Reshaping a minibinder against a bacterial DUF1801 protein

The target, a bacterial DUF1801 domain-containing protein (possibly one domain of it): MDIFAKVTKREAVLWGSSIIGYGRYCYQTADKKTHQFMRTGFSPRKQNLALYIMVGFNEFEEQLQQLGKYKTGKSCLYINKLSDVDQHVLSKLIQQSFDEMARRYPIDV

The starting binder, 63 residues long: GPPEDPQEVFDAKMKKAEEVAEEMKEENPDVSEEEIENVVNKITDEAVDIHMDEVDKLFEEQQ

Folding the sequences together gives this model.
């Protein structure tokens, strides 16, 4: 069962060759054209899962303390396997980050 | 040069990942799939990070 689909209630969209994204936000370039990108997503890998938490982790320190075993980059959350984390905590983190993206950036539903 | 278009930056980085993977195979045919995947994954994550950085710059300039 796909936790991202369940939490976001969006369809999976492939970004590039390996990124499975959910939701969209819009931005305008200098030429006044409007573009879209995913609000959140993940990339499945042989070694781990990379989860893209685009708003960053500043507002989620308490959730991260309760999550379990993970690593973070700039906006990526790395989990070796789902059994290393509390999936309820993970679901709430994904849901809250997804909603925060909609607050910070225009969306095209 | 002109301001970076976040979509063009993302697409260029994803294309670069493919090119790096092919170059690694050409330079060392014995390179493991794991080594190639690690490099491609790093570039992929950088592509997402850089895309978001450029989007944030656009929103800051529009404020």
């Amino acid at each position: 069962m796909d936790i991202f689909a369940k939490v976001t209630k969006r369809e999976a969209v492939l970004w590039g060759s390996s990124i499975i994204g959910y939701g969209r936000y819009c931005y305008q370039t200098a030429d006044k054209k409007t573009h879209q990108f995913m609000r959140t997503g993940f990339s499945p890998r042989k070694q781990n899962l990379a989860l893209y938490i685009m708003v960053g982790f500043n507002e989620f320190e308490e959730q991260l303390q309760q999550l379990g075993k993970y690593k973070t980059g700039k906006s990526c959350l790395y989990i070796n396997k789902l059994s290393d984390v509390d999936q309820h905590v993970l679901s709430k983190l994904i849901q809250q980050s997804f909603d925060e993206m909609a607050r910070r950036y225009p969306i095209d539903v | 040069g002109p301001p970076e278009d976040p979509q063009e930056v993302f697409d260029a980085k994803m294309k670069k990942a493919e090119e790096v993977a092919e170059e690694m195979k050409e330079e060392n045919p014995d390179v493991s799939e794991e080594e190639i995947e690690n490099v491609v994954n790093k570039i992929t994550d950088e592509a997402v990070d850089i895309h978001m950085d450029e989007v944030d710059k656009l929103f800051e300039e529009q404020q």

The site ran across several target strands and their neighboring loops. It offered aromatic and greasy side chains, including target W15, I19, Y27, F37, Y52, M54 and Y105, and positive charges at target R45, K46 and K74. The binder met it with two helices, using P6, Q7 and F10 from the first and a long face of the second, from E37 to Q62.

Every structure and every statement about binding here came from computation, not from measurement. A script chose the replacements, and each design was built on and compared with the current lead, initially the starting binder.

1. D11F+F59I changed one residue in each helix. D11 had no steady contact with the target, while F59 lay against target Y27, Y105 and P106. Predicted binding was improved, and this design became the current lead. F11 packed on target W15 and G16, and I59 kept only target Y105. Covering a tryptophan with a new aromatic ring was the likelier benefit, though the two replacements were not separated.

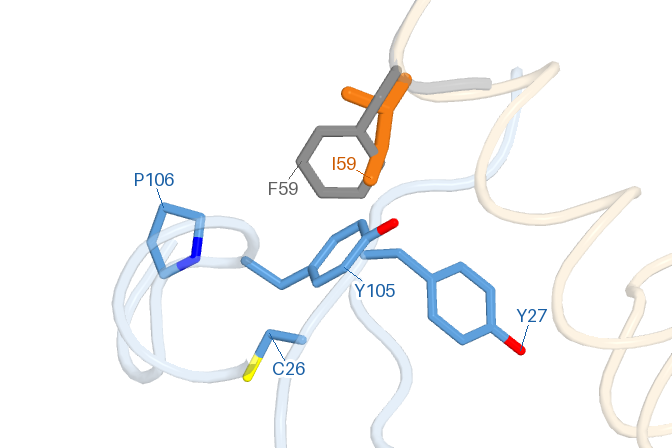
F59I near target Y27, Y105 and P106, with the old side chain gray, the new one orange and target residues blue, as in all the close-ups. The close-ups each come from a single predicted structure, whose polar contacts are dashed; only those that persist from model to model count as bonds in the text.

2. M52F+L58G altered the second helix, where M52 touched target Y25, M54, M101 and Y105, and L58 touched target Y27 and T29. Predicted affinity fell sharply. F52 lost target Y25, and G58 made no lasting contact. Glycine both removes packing surface and tends to weaken helices, so it was a plausible culprit, but the rigid phenylalanine may have contributed.

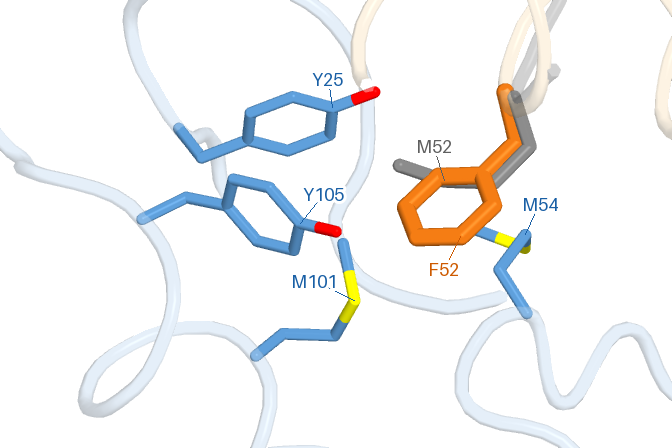
M52F beside target Y25, M54, M101 and Y105.

3. M52R+I59M replaced the same methionine, along with the isoleucine resting on target Y105. Predicted binding was essentially unchanged, and the current lead stayed. R52 packed on target M54 and V55 and hydrogen-bonded to their backbone, while M59 still touched target Y105. The new bonds may have offset the lost packing and the nearby positive charge of target R104.

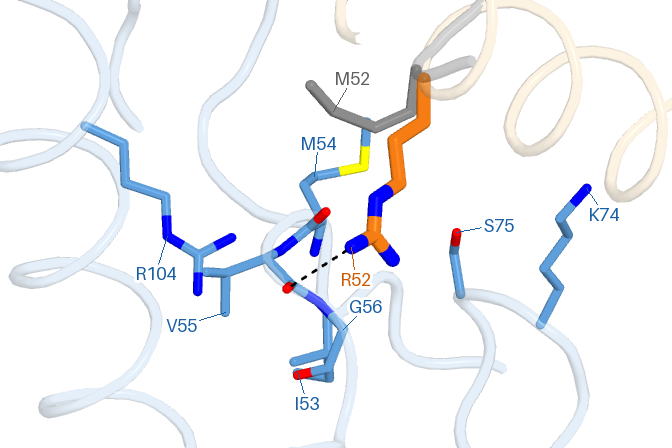
M52R with target M54, V55 and R104 among the surrounding residues.

4. F11D+N38D put aspartates in place of F11, which covered target W15 and G16, and N38, which grazed target Q47. The result was a predicted loss. Neither aspartate engaged the target, and binder Q7 lost a hydrogen bond to the backbone of target Q36. Since I59 was still present, this pointed toward F11 as the useful part of design 1, although N38D clouded the comparison.

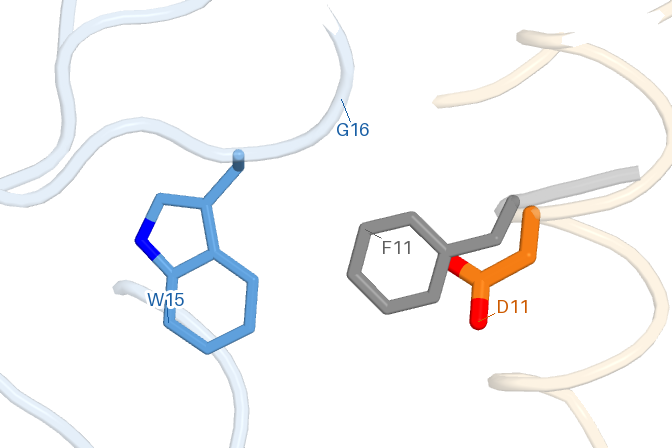
F11D next to target W15 and G16.

5. V48L lengthened a side chain in the second helix that packed on target Y52 and M54. It was predicted to stabilize the complex and was carried into the current lead. L48 touched target M54, S75 and C76, and the binder shifted so that F11 reached target I19 and Q7 engaged target Y27 and F37, while a few other contacts lapsed. Leucine's longer reach probably filled this spot better and reseated the first helix.

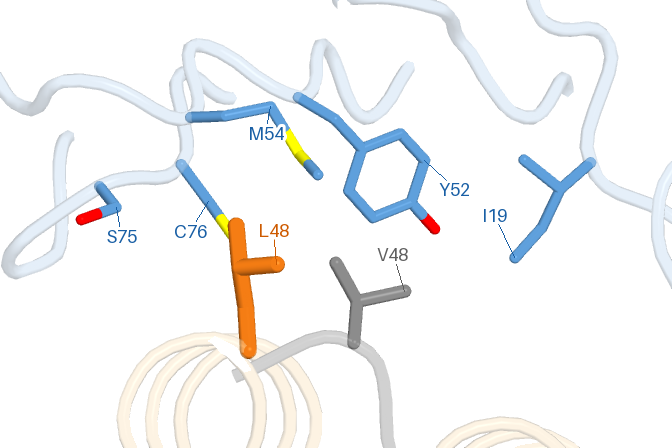
V48L among target Y52, M54, S75 and C76.

6. E34I+L58H replaced a glutamate that barely reached target K71 and the leucine lying on target Y27 and T29. Predicted affinity was much lower. I34 found target Q47, but H58 held only target T29, and the binder moved, separating Q7 from target Y27 and F37. A polar histidine may have been a poor cover for the tyrosine ring, though either replacement could have caused the movement.

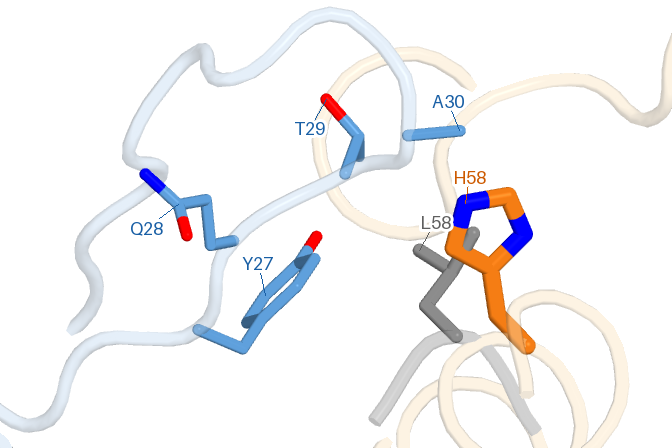
L58H near target Y27 and T29.

7. F11Q+Q62S acted at opposite ends of the chain. F11 by now packed on target W15, G16, I19 and F37, and Q62 hydrogen-bonded to the backbone of target Q28. A large predicted loss followed. Neither new residue held a contact, and the pose shifted. Glutamine presumably could not stand in for a ring on so hydrophobic a patch, and serine was probably too short to reach the target backbone.

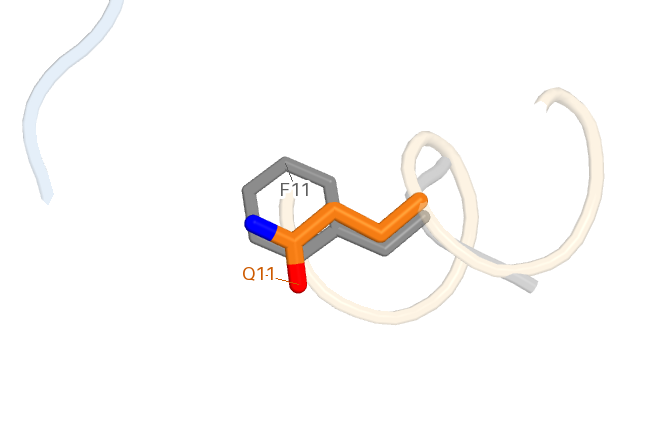
F11Q, with the old binder laid onto the new pose and no target residue near enough to draw.

8. F10L swapped an aromatic side chain on target I19 and F37 for an aliphatic one. Predicted binding was greatly reduced. L10 touched only target F37, and as the binder moved, its neighbors Q7 and F11 lost contacts too. With no other replacement involved, this suggested that hydrophobicity alone was not enough and that the ring's size and flat shape helped position the helix.

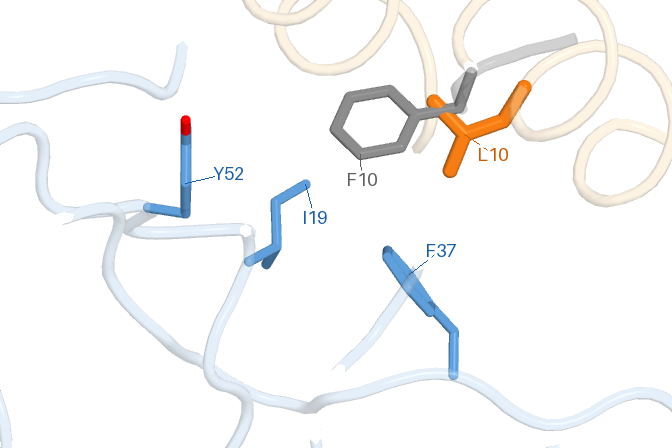
F10L beside target I19, F37 and Y52.

9. P6K+N41Q+D45Y+I59R touched both helices. P6 packed on target Y27 and I59 on target Y105, while N41 hydrogen-bonded to target R45, N48 and Y78, and D45 to the backbone of target K74 and S75. The combination was predicted to destabilize the complex severely. No reliable binding arrangement emerged, so new contacts could not be read. Enlarging two compact polar residues while putting charges against two tyrosines may have disturbed too much at once.

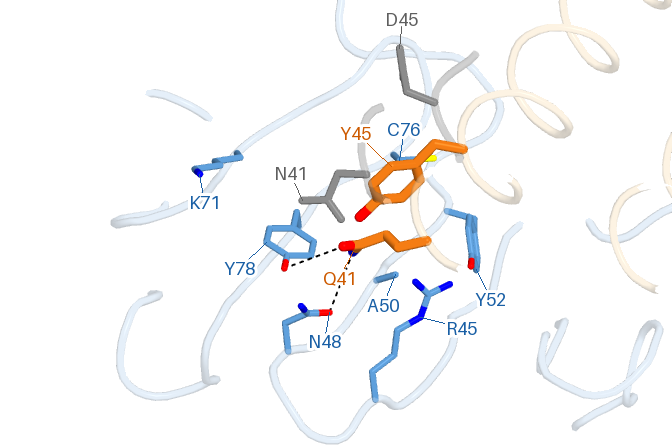
D45Y and N41Q with target R45, N48, C76 and Y78 among the residues shown.

10. F11Q+L58F again took the ring off the patch around target W15, this time also replacing the leucine on target Y27 and T29. Predicted affinity dropped steeply. F58 kept both of the leucine's partners, but Q11 had none, and the pose shifted. The resemblance to design 7 made F11Q the likely common cause.

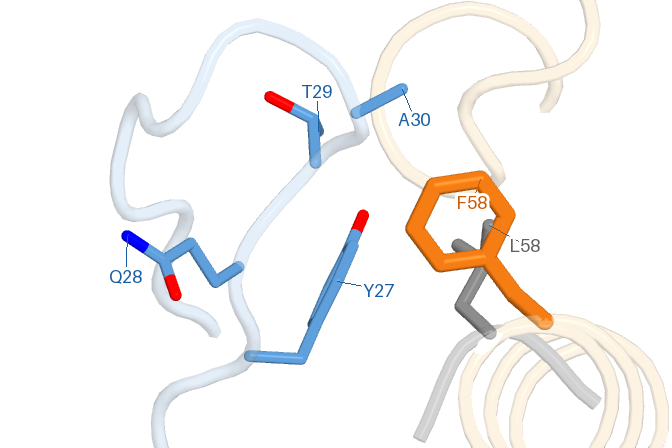
L58F against target Y27 and T29.

11. D5K+Q7N+K25R+I59Y centered on the binder's N-terminal region. D5 hydrogen-bonded to target Y27 and H35, and Q7 to target Y27 and the Q36 backbone. K25 sat near the like-charged target K46, and I59 packed on target Y105. Predicted binding was far weaker. K5 and R25 made no steady contact, and N7 only brushed the target. Y59 gained packing on target Y27 and P106 and a bond to the target C26 backbone, apparently too little to repay the lost N-terminal hydrogen bonds.

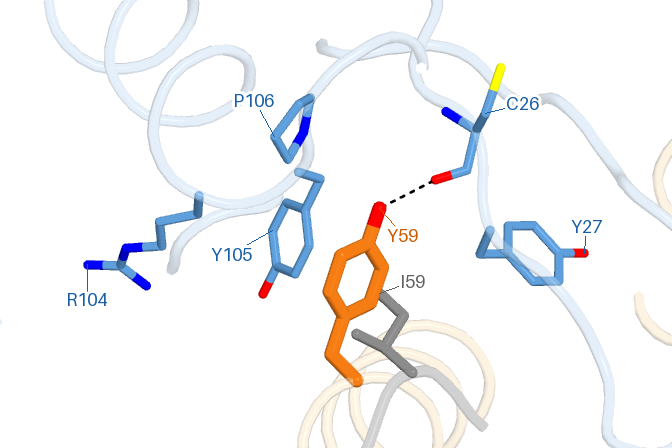
I59Y near target C26, Y27, Y105 and P106.

12. D5N+Q7N made milder changes to the pair that bonded to target Y27, H35 and Q36, removing a charge from one and a methylene from the other. Predicted affinity fell. N7 still bonded to target Y27 and Q36 but no longer packed on target F37, and N5 merely touched target H35. Binder F11 also left target I19 and F37. Aspartate's stronger hydrogen-bond acceptance and glutamine's reach may both have mattered.

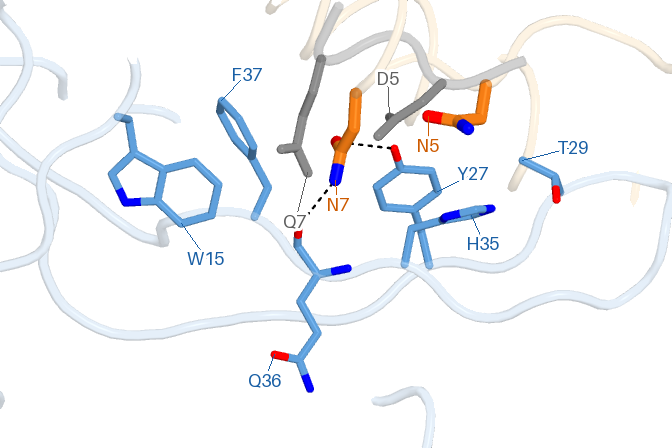
Q7N and D5N by target Y27, H35, Q36 and F37.

13. P6A+M14D+E37K+V40E changed three charges and a proline. P6 rested on target Y27, M14 lightly touched target I19, R45 and Y52, E37 formed a salt bridge with target K71, and V40 packed on target R45. The predicted loss was large. K37 and E40 disengaged, D14 made only glancing contacts, and A6 moved to target Q36 in a shifted pose. Reversing a charge that faced a lysine was one plausible cause among several.

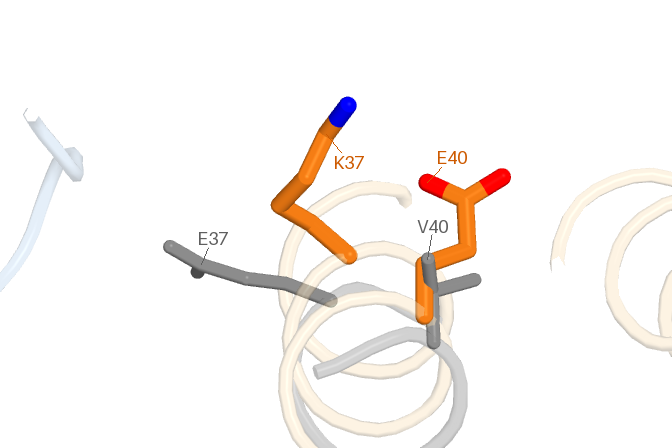
E37K and V40E, with the old binder laid onto the new pose and no target residue within drawing range.

14. F10Y added a single hydroxyl to the ring that packed on target I19 and F37. Predicted affinity was far lower. Y10 kept both partners, so the contacts did not explain the result. Burying a polar group in a snug hydrophobic space may have been costly, which, together with design 8, suggested a close fit for phenylalanine.

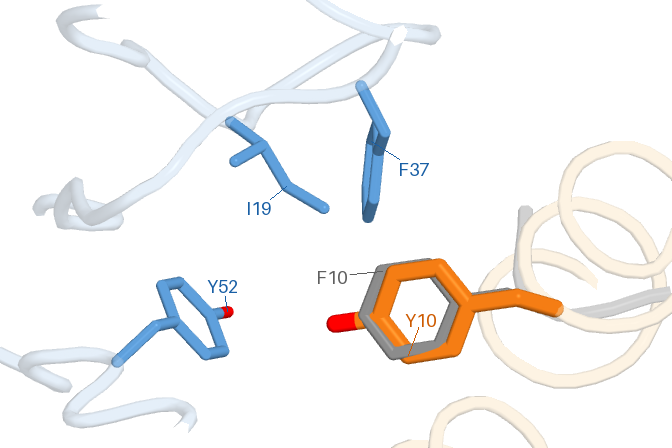
F10Y alongside target I19, F37 and Y52.

15. A21R+D45L replaced an alanine that just reached target Q47 and the aspartate bonded to the backbone of target K74 and S75. Predicted binding was strongly reduced. L45 packed on target G73 and Y78 but could not make those side-chain hydrogen bonds, and R21 came close to target R45. Lost bonds and charge repulsion were both credible reasons.

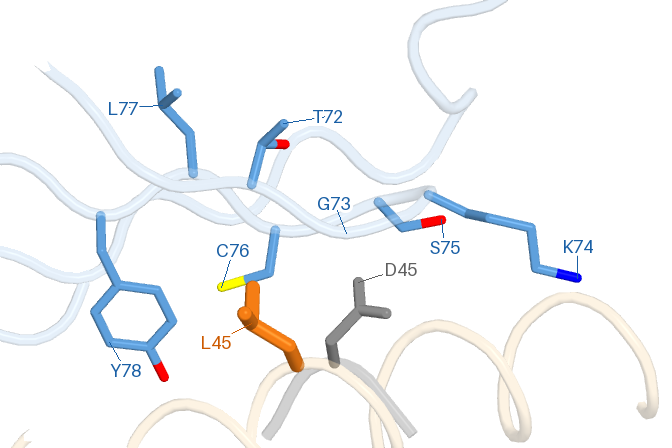
D45L by target G73, K74, S75 and Y78.

16. E4A+F11W+K25R+N38G included a larger ring for the patch formed by target W15, G16, I19 and F37. Of the other old residues, E4 skimmed target T29, K25 lay near target K46, and N38 hydrogen-bonded to target K71. These replacements were predicted to destabilize the complex. W11 kept only target W15 and G16, A4 remained marginal, and R25 and G38 had no steady partners. Tryptophan may have been too bulky to settle in, though glycine also cost a bond and perhaps some helix stability.

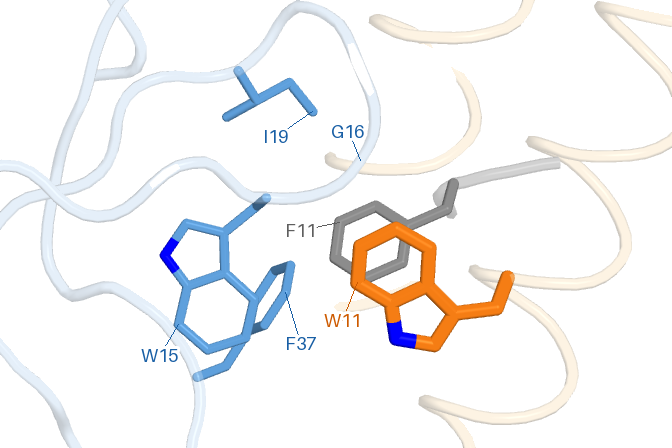
F11W with target W15, G16, I19 and F37.

17. P3I+E26K+E34K+E61A involved residues outside the main interface, of which only E34 touched the target, faintly, at target K71. Predicted affinity rose, and all four passed into the current lead. I3 packed on target D31, K26 and A61 made no contact, and K34 sat near the like-charged target K71. Elsewhere, binder M14 gained target Y52 and binder D45 a side-chain bond to target Y78, while binder E37 and N38 each lost a hydrogen bond. The added packing may have helped, but the contacts did not clearly account for the gain.

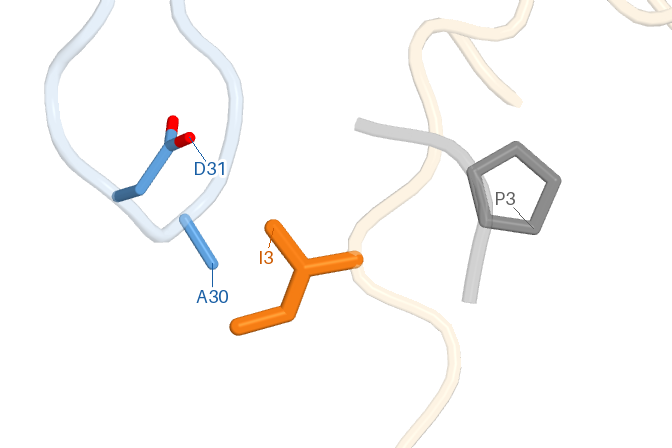
P3I near target A30 and D31, with the old binder laid onto the new pose.

18. Q7I+I36L+D49N+H51V replaced four interface residues. Q7 bonded to target Y27 and Q36, I36 packed on target Q47, D49 formed a salt bridge with target K74, and H51 bonded to target Y25 and packed on target F37. Predicted affinity fell a long way. I7 and N49 retained packing without the polar interactions, and L36 and V51 lost touch with the target. Giving up several hydrogen bonds and a salt bridge together probably explained the loss.

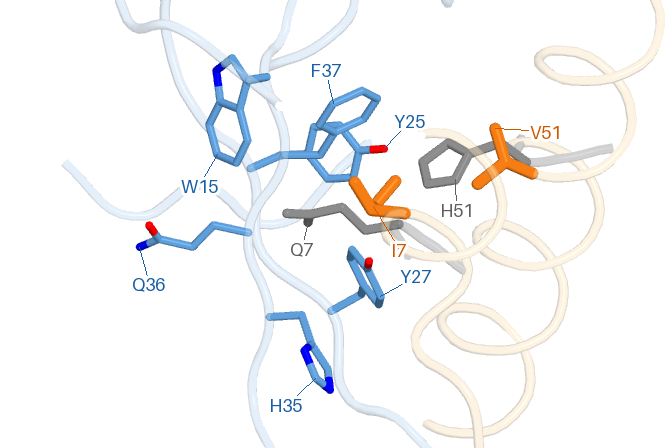
Q7I and H51V among target Y25, Y27, Q36 and F37.

The best design overall was design 17, carrying P3I+D11F+E26K+E34K+V48L+F59I+E61A. Its modelled interface was confident, and its predicted affinity was much higher than that of the starting binder.

Its sequence: GPIEDPQEVFFAKMKKAEEVAEEMKKENPDVSEKEIENVVNKITDEALDIHMDEVDKLIEAQQ

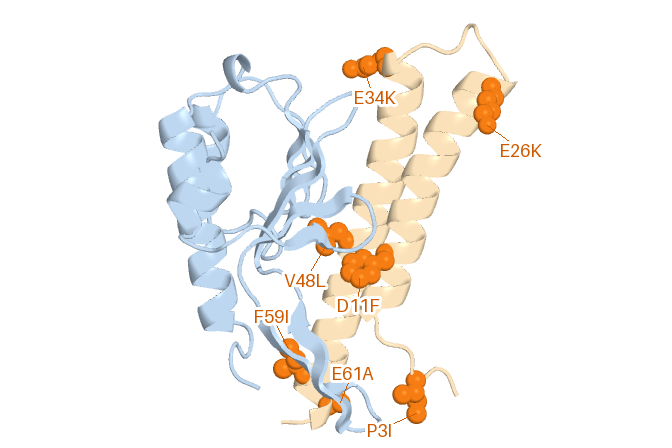
The final complex, with the target pale blue, the binder pale orange and the side chains that differ from the start as orange spheres.

Against this target, the predictions favored phenylalanines at binder positions 10 and 11, covering target W15, I19 and F37, and leucine at binder position 48, reaching target M54, S75 and C76. The evidence was cleanest at positions 10 and 48, where single replacements were made. Toward the binder's C-terminus, the favored designs kept hydrophobic residues, V55, L58 and I59, over target Y27 and Y105. Binder positions 52 and 59 appeared more forgiving, accepting arginine and methionine together.

Around this packing, the predictions favored keeping the polar partners, though these were only changed in combination: binder D5 and Q7 at target Y27, H35 and Q36, binder N41 and D45 near target Y78, binder H51 at target Y25, and binder E37 and D49 opposite target K71 and K74. They argued against leucine or tyrosine at binder position 10, polar residues at 11, glycine or histidine at 58, and trading established hydrogen bonds or salt bridges for extra hydrophobic surface.